User: The target is DNA-binding protein HU-beta, with this sequence: MNKSELVDAVAQATQLSKAASGKVVDAVLSAISTSLSKGESVVLTGFGTFSLRERPARTGHNPKTGEPLEIKASKTPVFKAGKTLRDGIE

The starting minibinder is: SSKELENRLFERLAEVIRKYGSPIVAEAAIIMVAVFDLFKDEPAEPILEQIEEFKEVKEEASKPIAEVFQVAIEIMEELKKEKEEEENQ

A model of the two together, with the target as the first chain:
Amino acid sequence: MNKSELVDAVAQATQLSKAASGKVVDAVLSAISTSLSKGESVVLTGFGTFSLRERPARTGHNPKTGEPLEIKASKTPVFKAGKTLRDGIE
Amino acid sequence: SSKELENRLFERLAEVIRKYGSPIVAEAAIIMVAVFDLFKDEPAEPILEQIEEFKEVKEEASKPIAEVFQVAIEIMEELKKEKEEEENQ
């Protein structure tokens, strides 16, 4: 699985084991998803913020049938990078 | 498909991490995976908005971080194109 290649590279860069790096990657992804599903922002001080932006209701169409349908108001994810990430400083 | 794009994102980010071998690059790569995971079910418009934010950040970033953002931009642009095709059918 190509995720395994990512985890290996992370492990080498951080000098953690592959097993520990895999758990960290999974935990980070899960924590962000879970917080946003609760309507809560995730602030990674210096690195950035994950949040939700509200979008108004609109009319669309069913791509399979072509019939008009109402697209409900929704919230969409946004990531804003922080200064530490942009500067590449640890 | 979004699964194919996700796998390609993993591969390309791993290449950047290995190239620079630094924890900050690895952290940035993990963030880009999280961004893709959040946007893979979104329509094209919010994907485009996030791409535009990434392009602005890339212009300010150090070279290693700019390369991470460039990978994310390219994969997200392909995701956006897939969403545009779905919306036009």

Reply: Every structure and binding outcome discussed here is computed, not measured.

User: The first step edits the binder from I to Y at positions 24 and 30. What happens?

Reply: Computed binding goes up, making this the current lead. I24 touches only the target's E90, whereas Y24 also reaches F47, L85 and I89 and hydrogen-bonds to the backbone of G46 and I89. Y30 keeps isoleucine's target neighbors, V10, V25 and V28. Y24 seems the likelier contributor, but neither edit is tested alone.

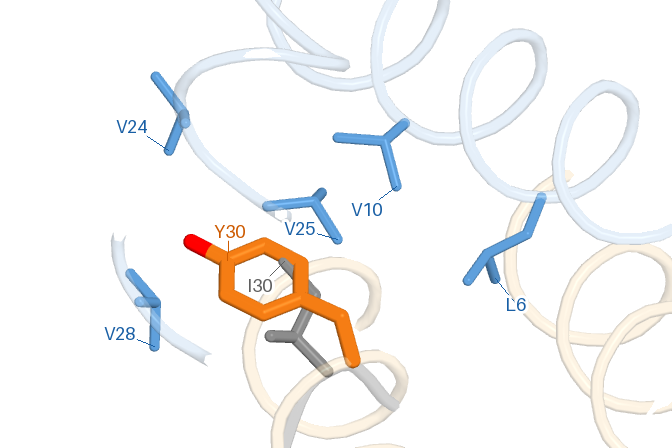
I to Y at position 30 is shown near target V10, V25 and V28, with the old side chain gray, the new orange and target residues blue. In every panel, a dashed line is a polar contact in that particular model; the text counts only contacts that most of the models share.

User: What about N to D at position 7, F to Y at 10 and P to E at 23?

Reply: They are predicted to be harmless but no help, so the lead stays. D7 keeps the backbone hydrogen bond to target N2, and Y10 still lies against target N2, K3 and L6. E23 retains target T14 but leaves A13.

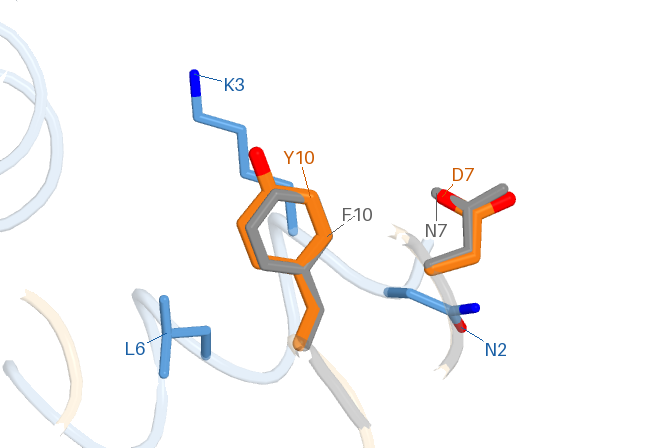
F to Y at position 10 and N to D at 7 appear beside target N2, K3 and L6.

User: And R to S at position 8, R to N at 18 and E to D at 49?

Reply: Computed binding goes down, and the edits are dropped. Position 8 has little contact to lose. N18 lacks arginine's hydrogen bond to the target's E5 backbone, and D49 pairs with target R55 but no longer R53. The shorter side chains may lack reach.

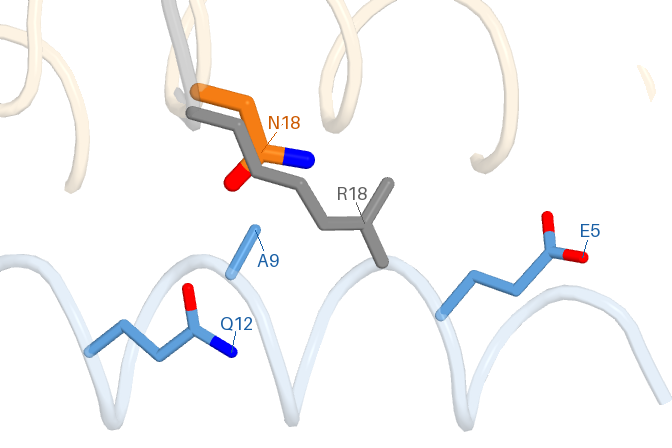
R to N at position 18 is shown with target E5, A9 and Q12.

User: How about I to T at position 17 and E to R at 49?

Reply: This pair is predicted to destabilize the complex. T17 still meets target A9, but R49 puts a positive charge beside target R53 and R55, probably replacing salt bridges with repulsion.

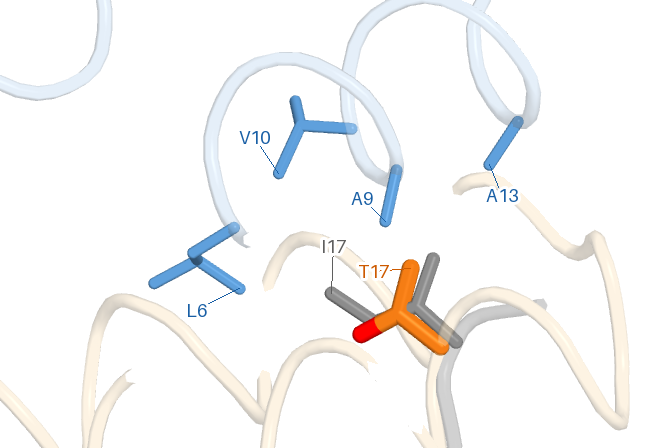
I to T at position 17 appears near target A9, V10 and A13.

User: What comes of S to E at position 22, A to W at 26 and Q to L at 50?

Reply: Computed binding falls sharply, and the binder cannot be placed reliably. In the lead, S22 grazes the target, A26 sits against target V10, and Q50 hydrogen-bonds to the target's F79 backbone. Tryptophan may not fit, and leucine's side chain cannot form that bond.

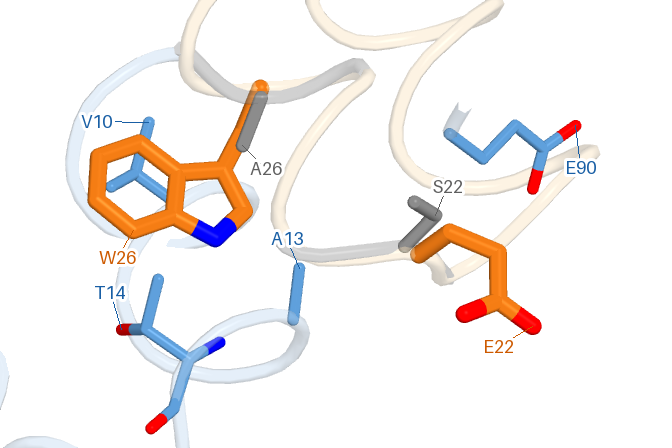
A to W at position 26 and S to E at 22 are overlaid on the lead's pose near target V10, A13 and E90.

User: And E to R at position 15, Y to I at 30 and F to Q at 39?

Reply: These are predicted to stabilize the complex, and all enter the current lead. Where F39 rests on target P77, Q39 hydrogen-bonds to its backbone. The restored I30 still meets target V10, V25 and V28, and position 15 makes no lasting contact either way. The new bond is a plausible cause, though not isolated.

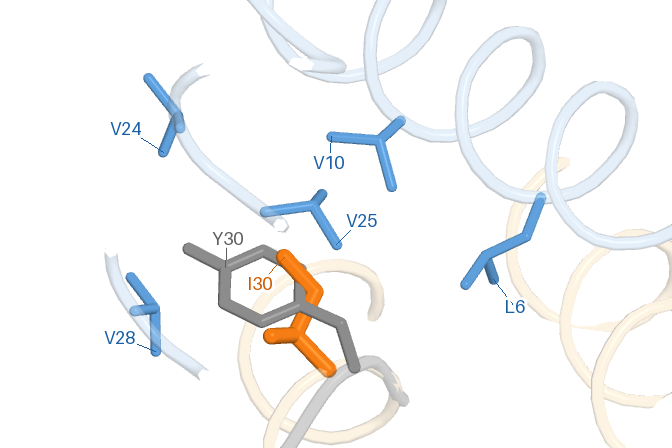
Y to I at position 30 is shown among target V10, V25 and V28.

User: What about S to L at position 22, V to Y at 35 and E to V at 42?

Reply: They are predicted to be very harmful, leaving no dependable model of the complex. In the lead, S22 skims target A13, E42 touches target T76 and P77, and V35 nestles against target F50 and F79, where tyrosine may be too large.

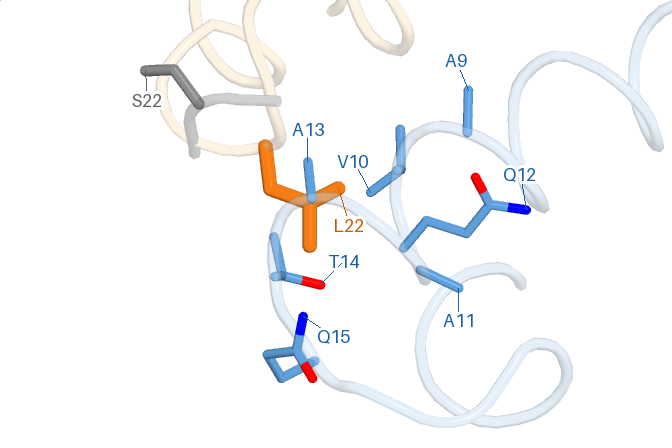
S to L at position 22 is superimposed on the lead's pose near target A13 and T14.

User: How do S to V at position 22, Y to L at 24 and E to D at 49 fare?

Reply: Computed binding drops. L24 keeps target F47 but trades L85 for I89, V22 stays peripheral, and D49 this time retains the salt bridges to target R53 and R55. Losing the aromatic ring may matter.

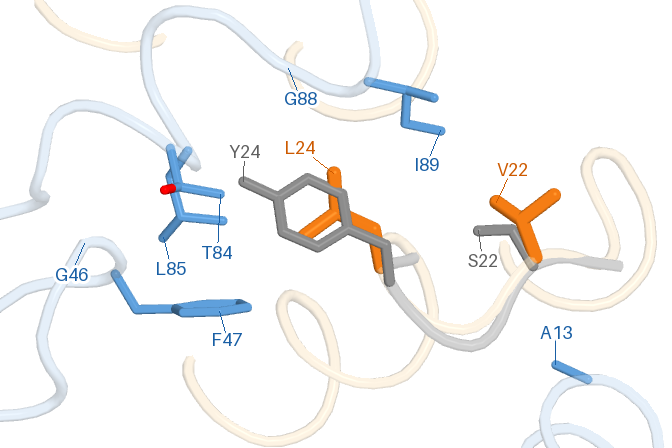
Y to L at position 24 and S to V at 22 appear with target A13, F47, L85 and I89.

User: And N to E at position 7, S to N at 22 and Y to T at 24?

Reply: This step is predicted to be harmful. E7 keeps the backbone bond to target N2 but packs less, and N22 remains marginal. T24 loses target F47 and L85, again suggesting that tyrosine's bulk is useful.

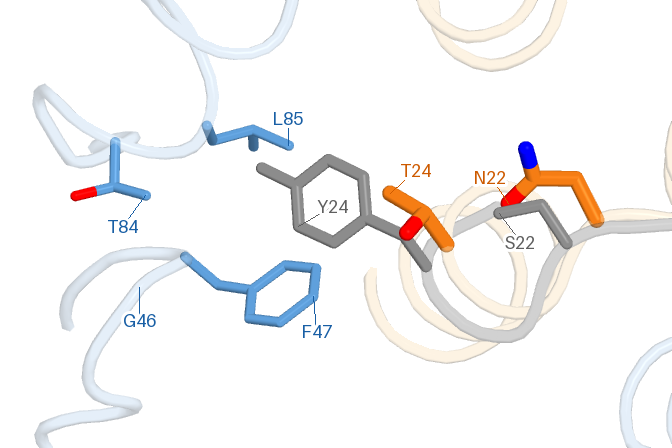
Y to T at position 24 and S to N at 22 are shown with target F47 and L85.

User: What of I to W at position 17, E to Q at 42 and F to V at 54?

Reply: They are predicted to destabilize the complex severely, and its arrangement becomes uncertain. The lead's I17 lies against target A9, where tryptophan could crowd the helices. Disturbing E42, beside target T76 and P77, or F54, which brushes target F79, could also contribute.

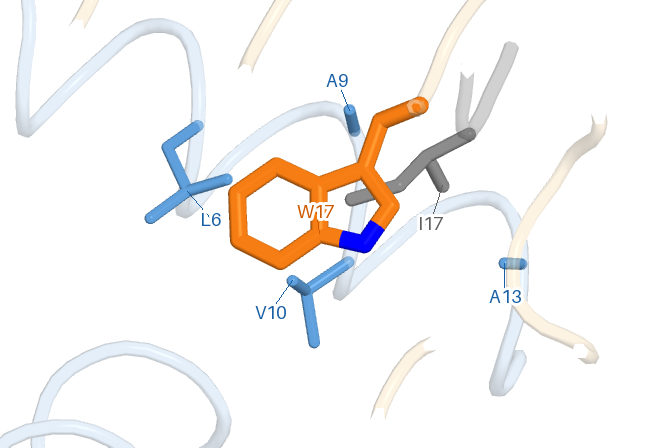
I to W at position 17 is laid over the lead's pose beside target L6, A9 and A13.

User: And I to W at position 30 with S to V at 62?

Reply: Computed binding plunges, with no trustworthy placement. S62 only grazes target G88, while I30 sits among target V10, V25 and V28. That patch accepts tyrosine, but tryptophan's wider rings may be too much.

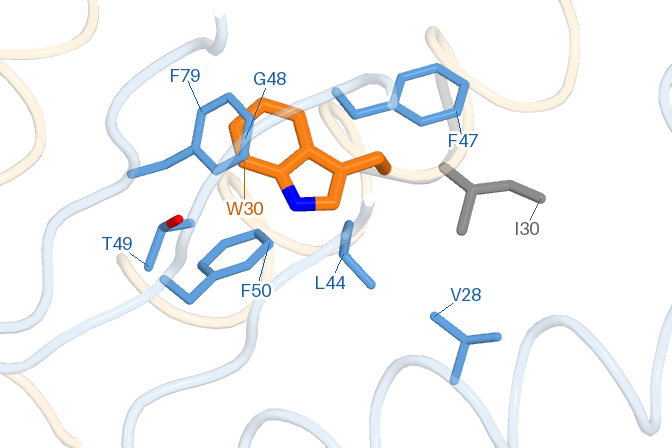
I to W at position 30 is overlaid on the lead's pose with target V28, L44, F47 and F50.

User: What about F to E at position 10, E to A at 27 and A to L at 61?

Reply: Together they are predicted to be helpful and become the current lead. E10 keeps target N2, K3 and L6 and adds a hydrogen bond to the K3 backbone. A27 still touches target F47, without placing a charge against its ring. L61 rests on target L85 and R86, which alanine hardly reaches. Any of these could contribute.

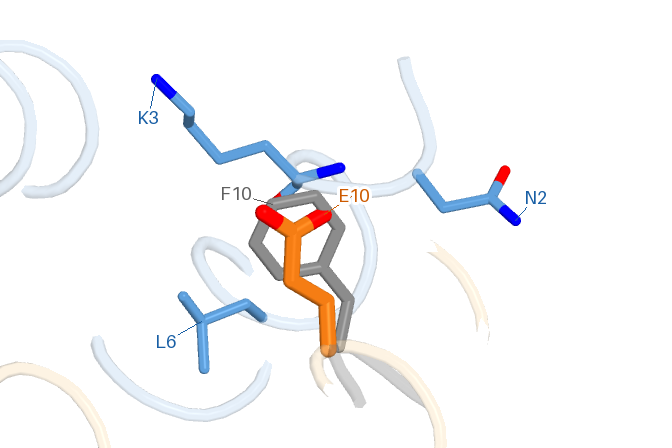
F to E at position 10 is shown beside target N2, K3 and L6.

User: How about A to Y at position 28 and L to P at 61?

Reply: The pair is predicted to be highly destabilizing, and no reliable complex emerges. Proline removes the leucine lying on target L85 and R86 and constrains the backbone. Tyrosine may also be crowded where A28 just reaches target F47.

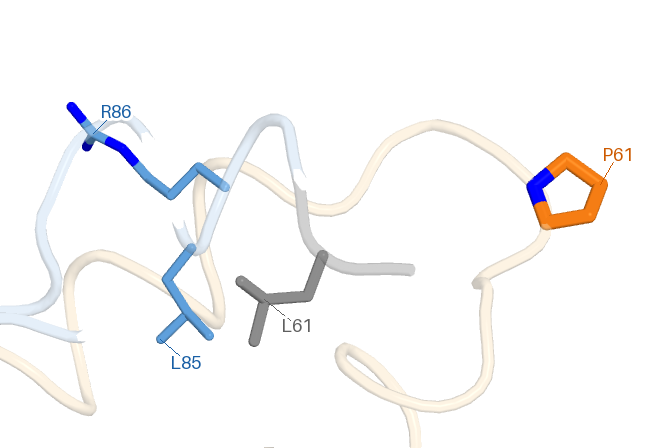
L to P at position 61 is superimposed on the lead's pose near target L85 and R86.

User: And L to F at position 38, E to G at 42 and F to Y at 54?

Reply: Computed binding goes far down, leaving the new contacts unknown. L38 fits among target L36, F50 and P77, perhaps too snugly for a ring. Glycine removes the side chain touching target P77, and Y54 adds a hydroxyl where F54 meets target F79.

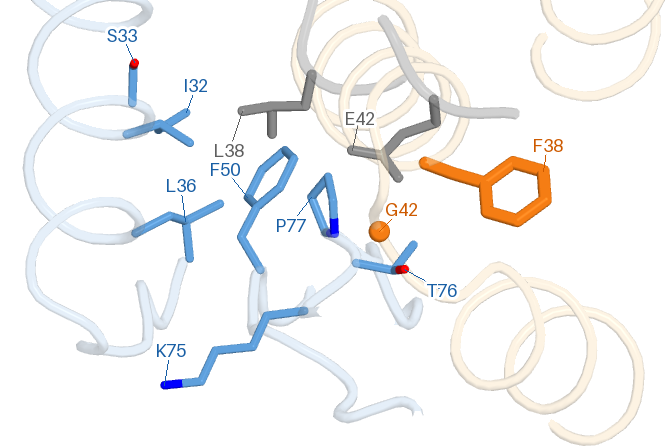
L to F at position 38 and E to G at 42 are overlaid on the lead's pose near target L36, F50 and P77.

User: What follows from E to Q at position 11 and E to L at 53?

Reply: They are predicted to be strongly harmful. Q11 removes a like charge near target E5, which should be benign. L53 loses glutamate's packing and salt bridge with target K80, and binder E45 loses its bridge to target R58. Those losses may contribute.

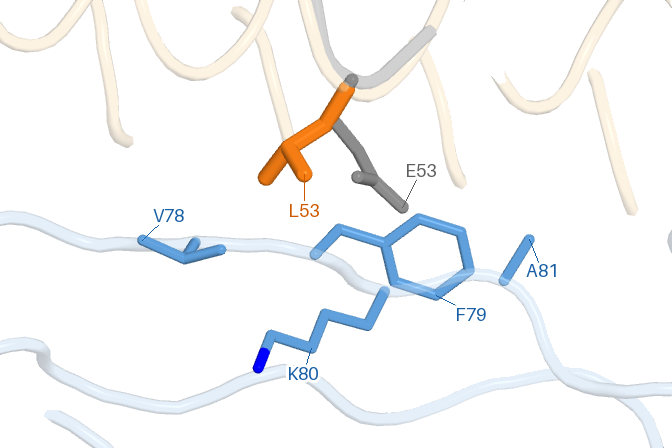
E to L at position 53 appears with target V78, F79 and K80.

User: And A to K at position 27, with E to Y at 42 and 49?

Reply: Computed binding is about unchanged, so the lead stays. K27 still meets target F47, Y42 covers target T76 as well as P77, and Y49 swaps salt bridges for packing against target R53 and V78. The bridges to target K80 and R58 vanish here too, so either new contacts compensate or their loss does not fully explain the previous step.

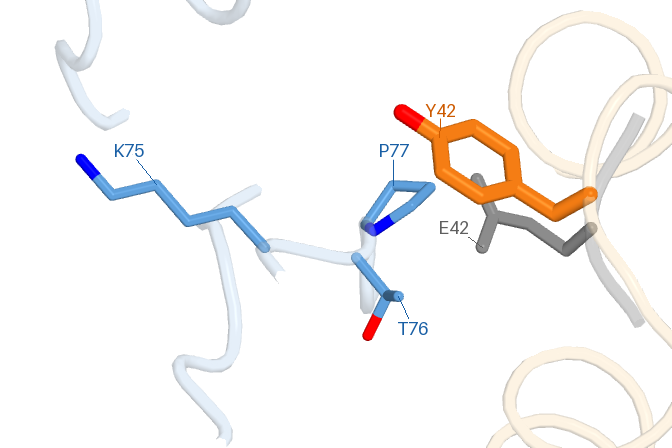
E to Y at position 42 is shown beside target K75, T76 and P77.

User: Which design is best overall?

Reply: The lead from step 12 is predicted to bind far better than the start. It carries E10, Y24, A27, Q39 and L61: SSKELENRLEERLARVIRKYGSPYVAAAAIIMVAVFDLQKDEPAEPILEQIEEFKEVKEELSKPIAEVFQVAIEIMEELKKEKEEEENQ

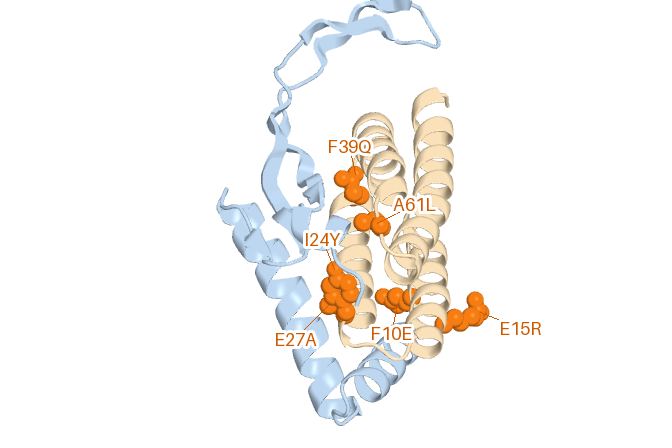
The whole final complex shows the target in pale blue and the binder in pale orange, with side chains that differ from the start as orange spheres.

User: What does this target want from a binder?

Reply: The predictions favor a hydrophobic helix, with binder I30, I31, A34, V35 and L38 covering the target's V25, V28, F47, F50 and F79. Around it, they favor aromatic Y24 and aliphatic L61 near target L85, and side chains that hydrogen-bond to the target's backbone at 10, 18, 39 and 50. Acidic residues at 45, 49, 53 and 60 complement target R53, R55, R58, K80 and R86, though tyrosine appears tolerable at 49.

They disfavor tryptophan at binder positions 17, 26 and 30, aromatic rings at 28, 35 and 38, smaller residues at 24, arginine at 49, leucine at 53 and proline at 61. Because the edits come in groups, each single-position preference remains an inference.